The target is a DUF2170 family protein from Vibrio, or possibly one domain of it. The site combines a helical stretch from D117 to E131, strand residues K53 to F55, and loop residues E34 to M37 and E59, placing acidic side chains around a hydrophobic patch. The binder is a nanobody, numbered sequentially along its chain. Every structure and outcome described here is computed, and none has been measured.

Target sequence: MNWTTQSLAEALEKTGNYKAVVTDETALSVFSKEQEMPLVVVIKGDFMSVEAKMFDEKEIVNSANINELLLKATDFLQLSAFTIREVEGTKTYFIVGQLSSSTIIENVKLEIETMFDNLMDAVDLVLKQNEIDSKE

Starting nanobody: EVQLVESGGGLVQAGGSLRLSCAASGSPIGRYTTRWYRQAPGKQRELVASITGRGSTDYVDSVKGRFTISRDNAENTLYLQMNSLKPEDTAVYYCWDAHLPGGLTEYWGQGTQVTVSS

Predicted complex (target, then binder):
Amino acid sequence: MNWTTQSLAEALEKTGNYKAVVTDETALSVFSKEQEMPLVVVIKGDFMSVEAKMFDEKEIVNSANINELLLKATDFLQLSAFTIREVEGTKTYFIVGQLSSSTIIENVKLEIETMFDNLMDAVDLVLKQNEIDSKE
Amino acid sequence: EVQLVESGGGLVQAGGSLRLSCAASGSPIGRYTTRWYRQAPGKQRELVASITGRGSTDYVDSVKGRFTISRDNAENTLYLQMNSLKPEDTAVYYCWDAHLPGGLTEYWGQGTQVTVSS
């Protein structure tokens, strides 16, 4: 049985830890009390994606160094990967986790909580790398 | 909008101690990395200490064992405990913080003067 955006939003709110707002037929925003930013959940057919925008290319000093850093970080930040999308002509960095849309609610909760942790770690790594690169 | 205000600077004799505070308003401090920098007259601003969102700390070699960075989420305040102060520690000290969303935005405090006399 595949989640819909409505059924998933209801299930997440039932936990008491999140506010979940359906934004269209395929997407919802998940807000946590402890985090500054929401995550976006996209459900299309058999696939679910949990994701957040991090920053764009204008906010980094050396894109080659940041790209390698994030590619390596995917190996140890479990359940998350990093990708670049063009948003209005600007390369924009996203953190992404992929799930089956028929998964159990416990796995969705794990993905969401793990992504908030990984986002914190990834941003800290990027800030450190930017500091290093700004000295060169 | 985030604002950072340092306090706790002043004049102290070598060997003495000071505790710097950086009070934040507008958003929680230290969700990601937050830092103390310093700038001595005629020198470039240098990183002194950092603390990550998870609480991992790092220090420039010249202050290791003497300075301690910490954070109090309930008071929304970053601290720098400075012990065994030396004349070389004389500088304006700045706090720095980074925030999301809306992109990776950096905020600086106005600075607080620390003067260490021999």
């Amino acid at each position: 049985m595949n989640w819909t955006t409505q059924s998933l939003a209801e299930a997440l709110e039932k936990t008491g830890n999140y506010k979940a707002v359906v934004t269209d037929e395929t997407a919802l925003s998940v807000f946590s009390k402890e985090q500054e930013m929401p995550l976006v959940v996209v459900i299309k057919g058999d696939f679910m994606s949990v994701e957040a925008k991090m920053f764009d290319e204008k906010e980094i000093v050396n894109s080659a160094n940041i790209n390698e850093l994030l590619l390596k970080a995917t190996d140890f930040l479990q359940l998350s990967a990093f990708t670049i999308r063009e948003v209005e002509g600007t390369k924009t960095y996203f953190i992404v986790g992929q799930l089956s849309s028929s998964t159990i609610i416990e796995n969705v909760k794990l993905e969401i909580e793990t992504m908030f942790d990984n986002l914190m770690d990834a941003v800290d790594l990027v800030l450190k790398q930017n500091e290093i690169d700004s000295k060169e | 909008e985030v604002q950072l205000v340092e306090s706790g600077g002043g004049l102290v004799q070598a060997g003495g101690s000071l505790r710097l505070s950086c009070a934040a308003s507008g958003s929680p401090i230290g969700r990601y990395t937050t830092r103390w920098y310093r700038q001595a007259p005629g020198k470039q601003r240098e990183l002194v200490a950092s603390i990550t969102g998870r609480g991992s700390t790092d220090y420039v070699d010249s202050v290791k064992g003497r300075f301690t960075i910490s954070r109090d989420n309930a008071e929304n305040t970053l601290y720098l405990q400075m012990n065994s102060l030396k004349p070389e520690d004389t500088a304006v000290y700045y706090c720095w913080d980074a925030h999301l969303p809306g992109g990776l935005t950096e905020y600086w405090g106005q600075g607080t003067q620390v003067t260490v006399s021999s």

All mutations are in the nanobody, and residues of its partner are marked "target". Each variant is built on and compared with the working design, the best so far.

Variant R35V/R54N/L104N replaces two arginines that form salt bridges, R35 with target E131 and R54 with target D121, and a CDR3 leucine resting on target E59 and L127. It is predicted to be very harmful. No reliable pose emerges, perhaps because charge pairing and hydrophobic contact are lost together.

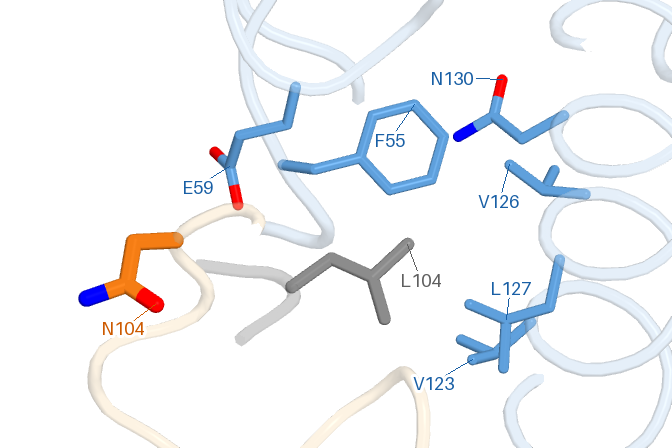
L104N overlaid on the earlier pose near target E59 and L127, with the old side chain gray, the new one orange and target residues blue. Dashes in these pictures mark polar contacts in a single prediction; the description keeps to bonds found in a majority of the models.

In R31Q/G53R/G103D/L104E, the original R31 contacts target E34 to E36, the G53 backbone hydrogen-bonds to target D124, and G103 and L104 lie by target E59. The set is predicted to be strongly harmful, leaving the placement uncertain. Two new carboxylates near that glutamate may be repelled.

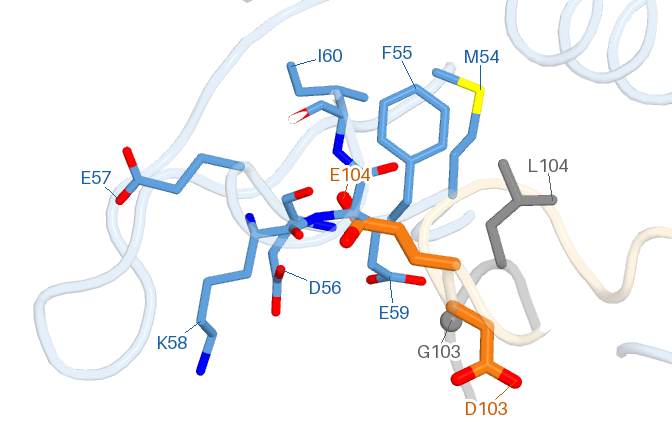
L104E and G103D overlaid on the earlier pose, with target M54 to I60.

R31I/R35P/G53K alters the contacts with the target's E34 loop, E131 and D124, respectively. This too is predicted to be very harmful, with no dependable pose. Proline cannot form the salt bridge and may distort the nanobody strand it occupies.

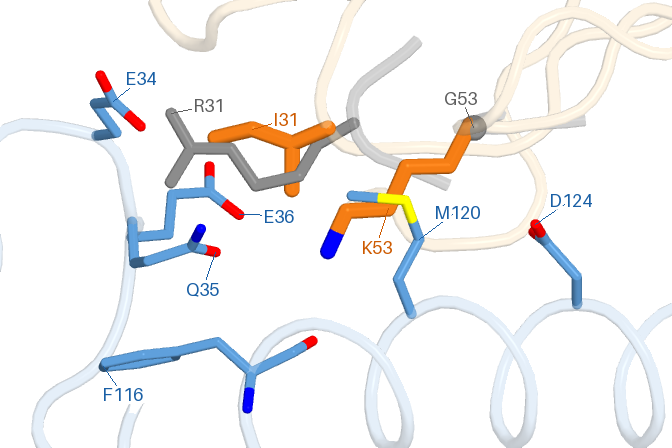
R31I and G53K overlaid on the earlier pose, with target E34 to E36, M120 and D124.

R31K/G53D/R54F/P101L changes R31, both CDR2 residues facing target D121 and D124, and a proline lying against target E36 and M37. A strongly harmful effect is predicted, and the model finds no convincing complex. Removing a positive charge and adding a negative one beside two aspartates is a plausible cause.

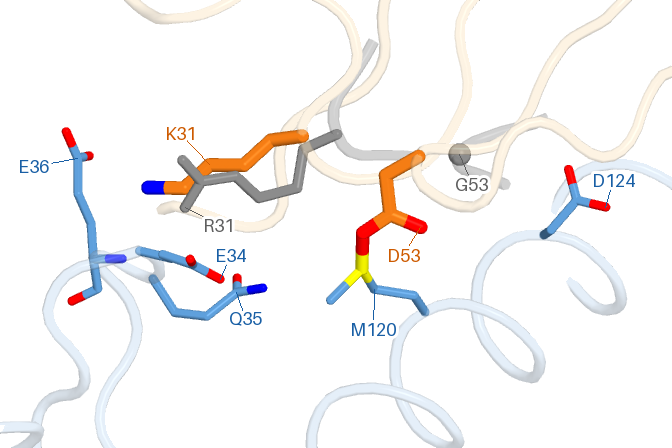
R31K and G53D with target E34 to E36, M120 and D124.

Y32F/R54T/A98F/H99S involves Y32 on target M120 and V123, the R54 salt bridge, A98 on target L127, and the H99 hydrogen bond to target E36. Together they are predicted to be very harmful. The pose is unresolved, and although R54 is again lost, no single mutation can be blamed.

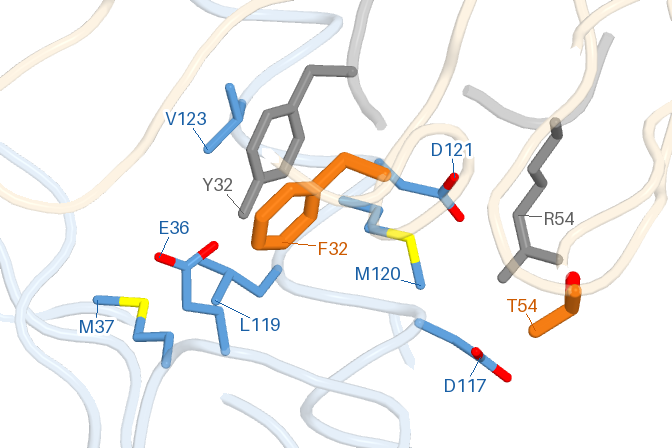
Y32F and R54T with target M120, D121 and V123.

R35I/G53E/L104G replaces residues touching target E131, D124 and E59, with R35 and L104 also reaching target L127. The variant is predicted to be severely harmful and has no trustworthy pose. Glycine offers none of leucine's hydrophobic surface, and the new glutamate would probably face an aspartate.

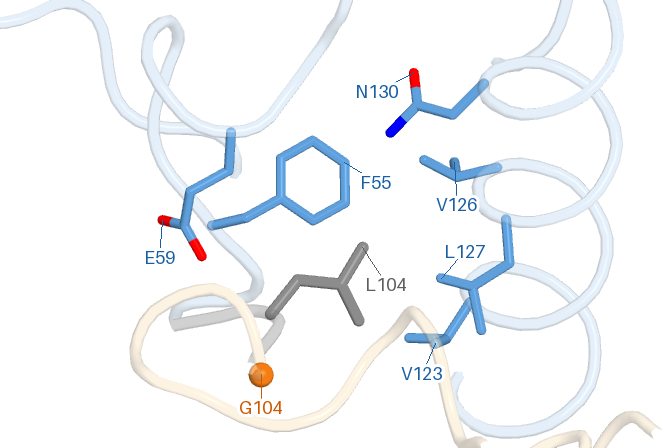
L104G overlaid on the earlier pose, with target F55, E59 and L127.

S27N/R31L/R54S/G103K changes S27, which hydrogen-bonds to target E36, the arginines at the target's E34 loop and D121, and a glycine grazing target M54 and E59. It is predicted to be very harmful. No clear pose forms, suggesting that a lysine added elsewhere cannot make up for both arginines.

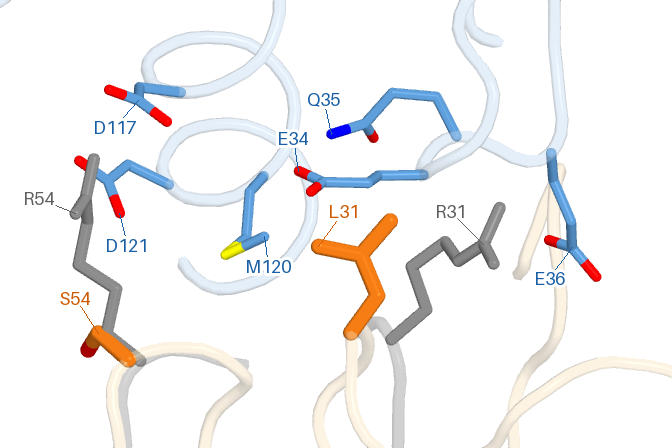
R31L and R54S overlaid on the earlier pose, with target E34 to E36 and D121.

Y32K/T33Y/W96A/G103L replaces the aromatics covering target M120, V123 and L127, the threonine hydrogen-bonded to target D124, and the same CDR3 glycine. The prediction is again strongly harmful, without a reliable complex. Losing both rings probably strips much of the cover from the helix's hydrophobic face.

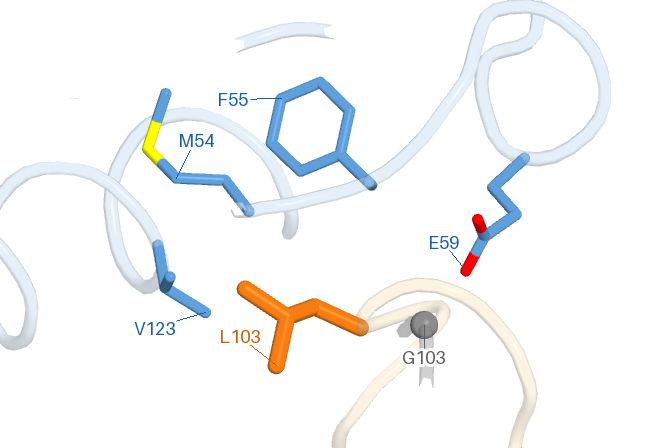
G103L overlaid on the earlier pose, with target M54, F55, E59 and V123.

In G53S/H99K/G102N/E106K, G53 and H99 start out hydrogen-bonded to target D124 and E36, while G102 and E106 have no consistent partner. The combination is predicted to be very helpful and becomes the working design. S53 keeps the backbone bond, adds a side-chain bond to target D124 and touches target M120. L100 gains target V123, while R31 and R54 lose some packing. K99 only brushes target E36, and N102 and K106 make no lasting contact. The added positive charge may suit this acidic site, but the mutations are not tested separately.

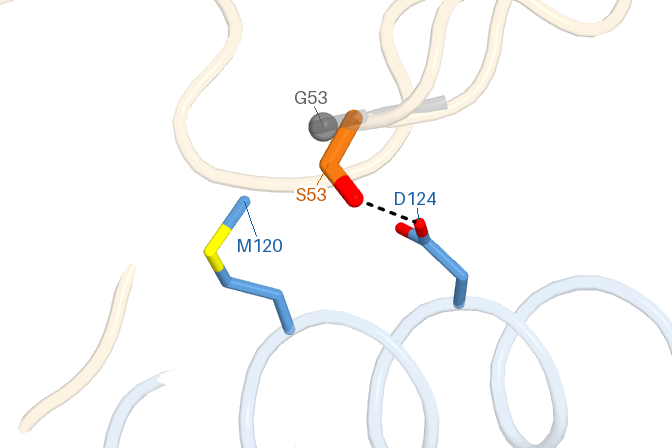
G53S with target M120 and D124.

S27K/Y32K/T52Q/G103I alters the hydrogen bond to target E36, the ring on target M120 and V123, a threonine against target D124, and the glycine near target F55. It is predicted to be very harmful, with no settled pose. Extra positive charge apparently does not suffice, at least when it displaces hydrophobic packing.

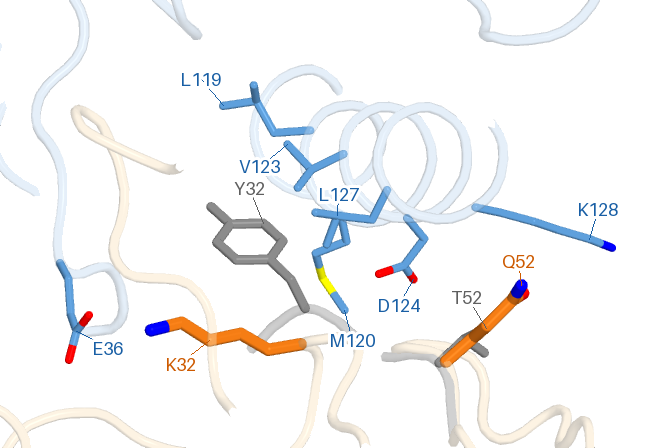
Y32K and T52Q overlaid on the earlier pose, with target M120, V123 and D124.

S27F/R35E/R54D/L100Y replaces the serine at target E36, both salt-bridging arginines, and a leucine on target M37 and V123. These changes are predicted to be severely harmful. No credible pose remains, plausibly because attraction to target E131 and D121 turns into repulsion.

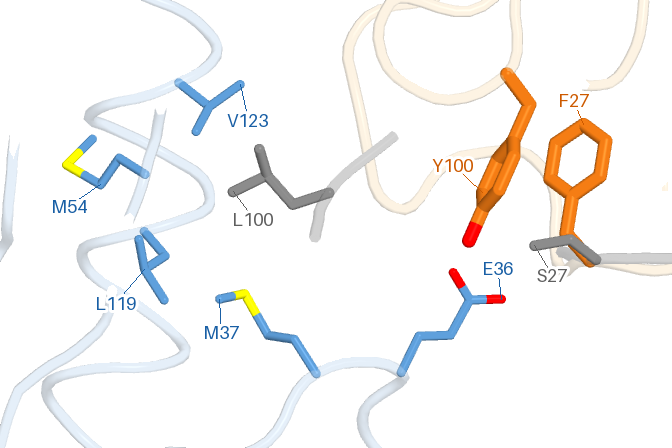
L100Y and S27F overlaid on the earlier pose, with target E36, M37 and V123.

R31W/S53W/A98M/L100M changes residues hydrogen-bonded to target E34 and Q35 (R31) and D124 (S53), and two that contact target L127 (A98) and M37 and V123 (L100). The variant is predicted to be harmful, though less drastically. W31 lies on target Q35 and E36, W53 spreads over target D117, M120 and D121, M98 stays on target L127, and M100 additionally reaches target E36 and M54. Side-chain hydrogen bonds from positions 27, 31 and 53 disappear, and the extra packing may not repay them.

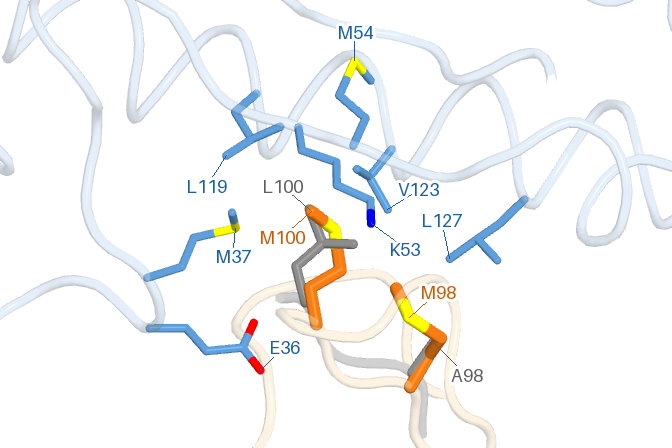
L100M and A98M with target M37, M54, V123 and L127.

T33Y/R54Y/G103E replaces the threonine bonded to target D124, the arginine now engaging target D117 and D121, and the glycine beside target E59. A very harmful result is predicted, with the pose undetermined. The lost salt bridge and an acid placed near another acid could both contribute.

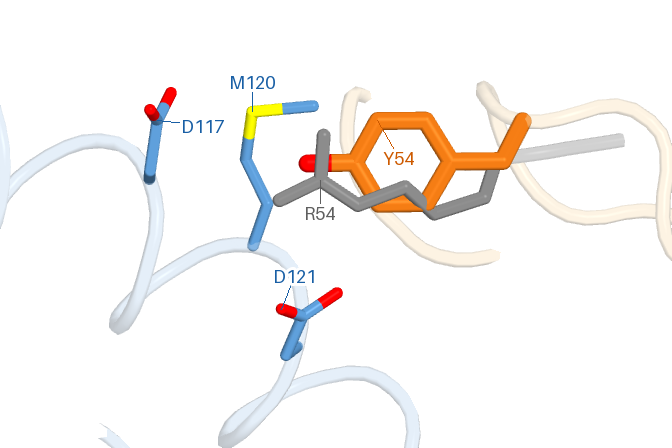
R54Y overlaid on the earlier pose, with target D117, M120 and D121.

S27T/A98L/L100I/P101E changes the serine bonded to target E36, the residues on target L127, M37 and V123, and a proline skimming target E36 and M37. It is predicted to be harmless but no improvement, so it is not kept. L98 adds target V123 and I100 adds target L119, while T27 loses its bond and E101 only grazes target P38. Gains in packing may offset the polar losses.

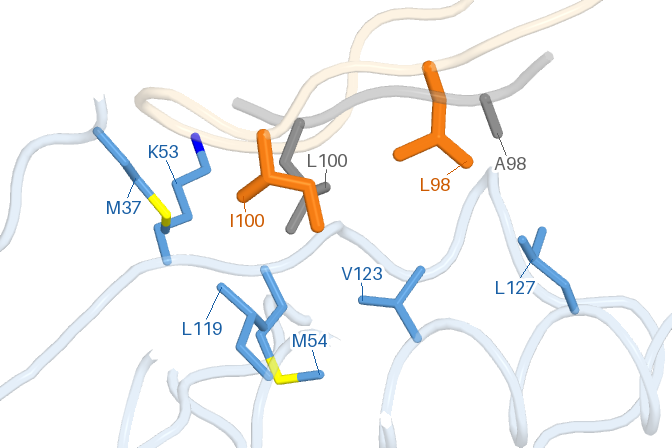
L100I and A98L with target M37, L119, V123 and L127.

Y32F/S53A/R54S/G103P alters the tyrosine on target M120 and V123, the CDR2 pair at target D124 and D121, and the glycine near the target strand. This set is predicted to be strongly harmful and yields no reliable pose. Polar groups vanish along the helix, and proline may restrict the shape of CDR3.

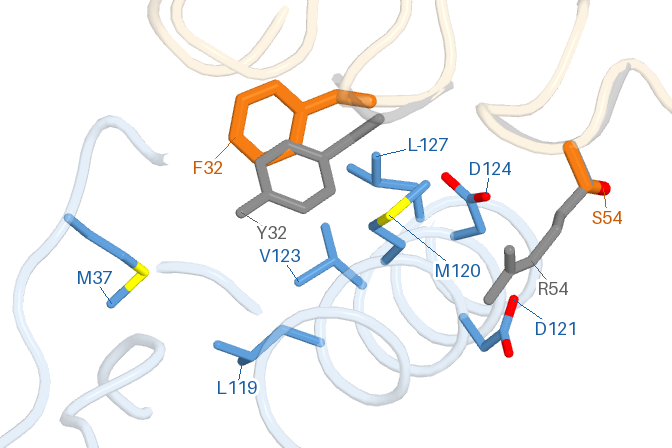
Y32F and R54S overlaid on the earlier pose, with target M120, D121 and V123.

S53G/S56T/N102G restores two original glycines and changes a CDR2 serine. Beforehand, S53 contacts target M120 and D124, whereas S56 and N102 have no consistent partner. The variant is predicted to be helpful and becomes the working design. G102 forms a backbone-to-backbone hydrogen bond with target M54, G53 only grazes target M120, and T56 stays clear. Y32 gains target L119 and T33 gains target L127, although positions 33 and 53 lose their bonds to target D124. Glycine may let CDR3 settle against the strand, but its contribution is not isolated. The earlier G53S and G102N now appear unnecessary.

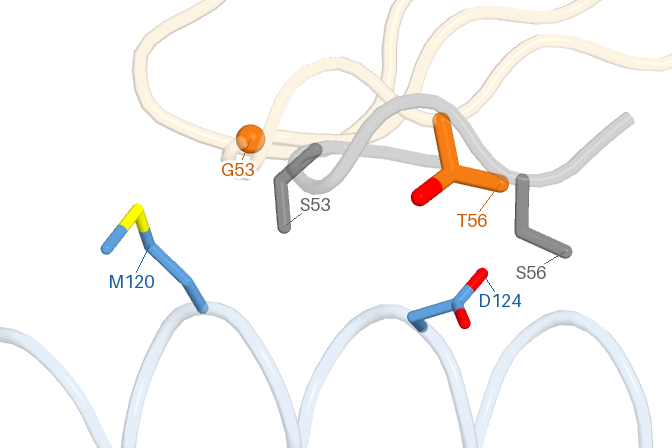
S53G and S56T with target M120 and D124.

Y32F/T33Y/R54S/P101N replaces Y32 on target L119, M120 and V123, T33 on target L127, R54 at target D121, and P101 on target M37 and K53. It is predicted to be very harmful. The nanobody shifts, with F32 adding target M37, Y33 bonding to target D124 and N101 moving to target P38. The salt bridge to target D121 and the G102 backbone bond are lost, which may outweigh the new contacts.

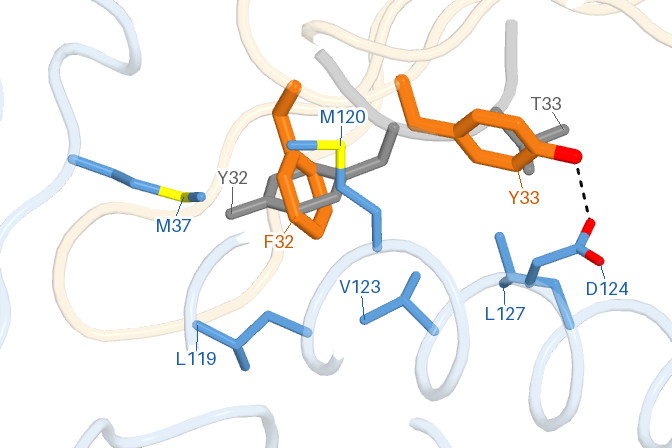
Y32F and T33Y with target M37, L119, M120, V123, D124 and L127.

The best design overall comes from S53G/S56T/N102G and differs from the start only by S56T/H99K/E106K. Its predicted binding is much improved, with moderate confidence in the interface. None of the three new side chains makes a steady contact, so contacts alone do not explain the gain, and overall charge or loop shape may matter.

Final nanobody: EVQLVESGGGLVQAGGSLRLSCAASGSPIGRYTTRWYRQAPGKQRELVASITGRGTTDYVDSVKGRFTISRDNAENTLYLQMNSLKPEDTAVYYCWDAKLPGGLTKYWGQGTQVTVSS

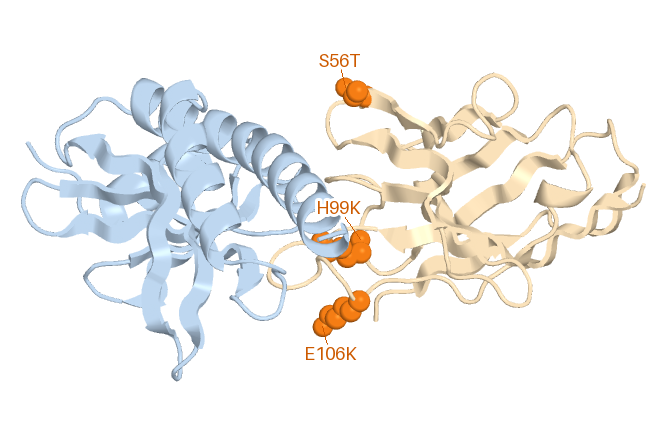
The final complex, with the target pale blue, the nanobody pale orange and side chains that differ from the start as orange spheres.

For this target, the predictions favor a binder that covers the hydrophobic patch and meets the surrounding acids with positive charge. Nanobody R35 and R54 pair with target E131 and D121, and Y32 covers target L119, M120 and V123. T33 and W96 lie on target L127, L100 on target M37, M54 and V123, and L104 on target F55 and E59. In CDR3, G102 bonds to the target strand, L104 and T105 hydrogen-bond to target E59, and lysines at 99 and 106 accompany the improvement. Small residues are favored at 53, and aliphatic ones appear tolerated at 98 and 100.

The predictions disfavor acids facing target D121, D124, E131 or E59, and every variant replacing Y32, T33, R35, R54, G103 or L104 fares much worse. Because mutations always come in groups, these preferences remain inferences about individual positions.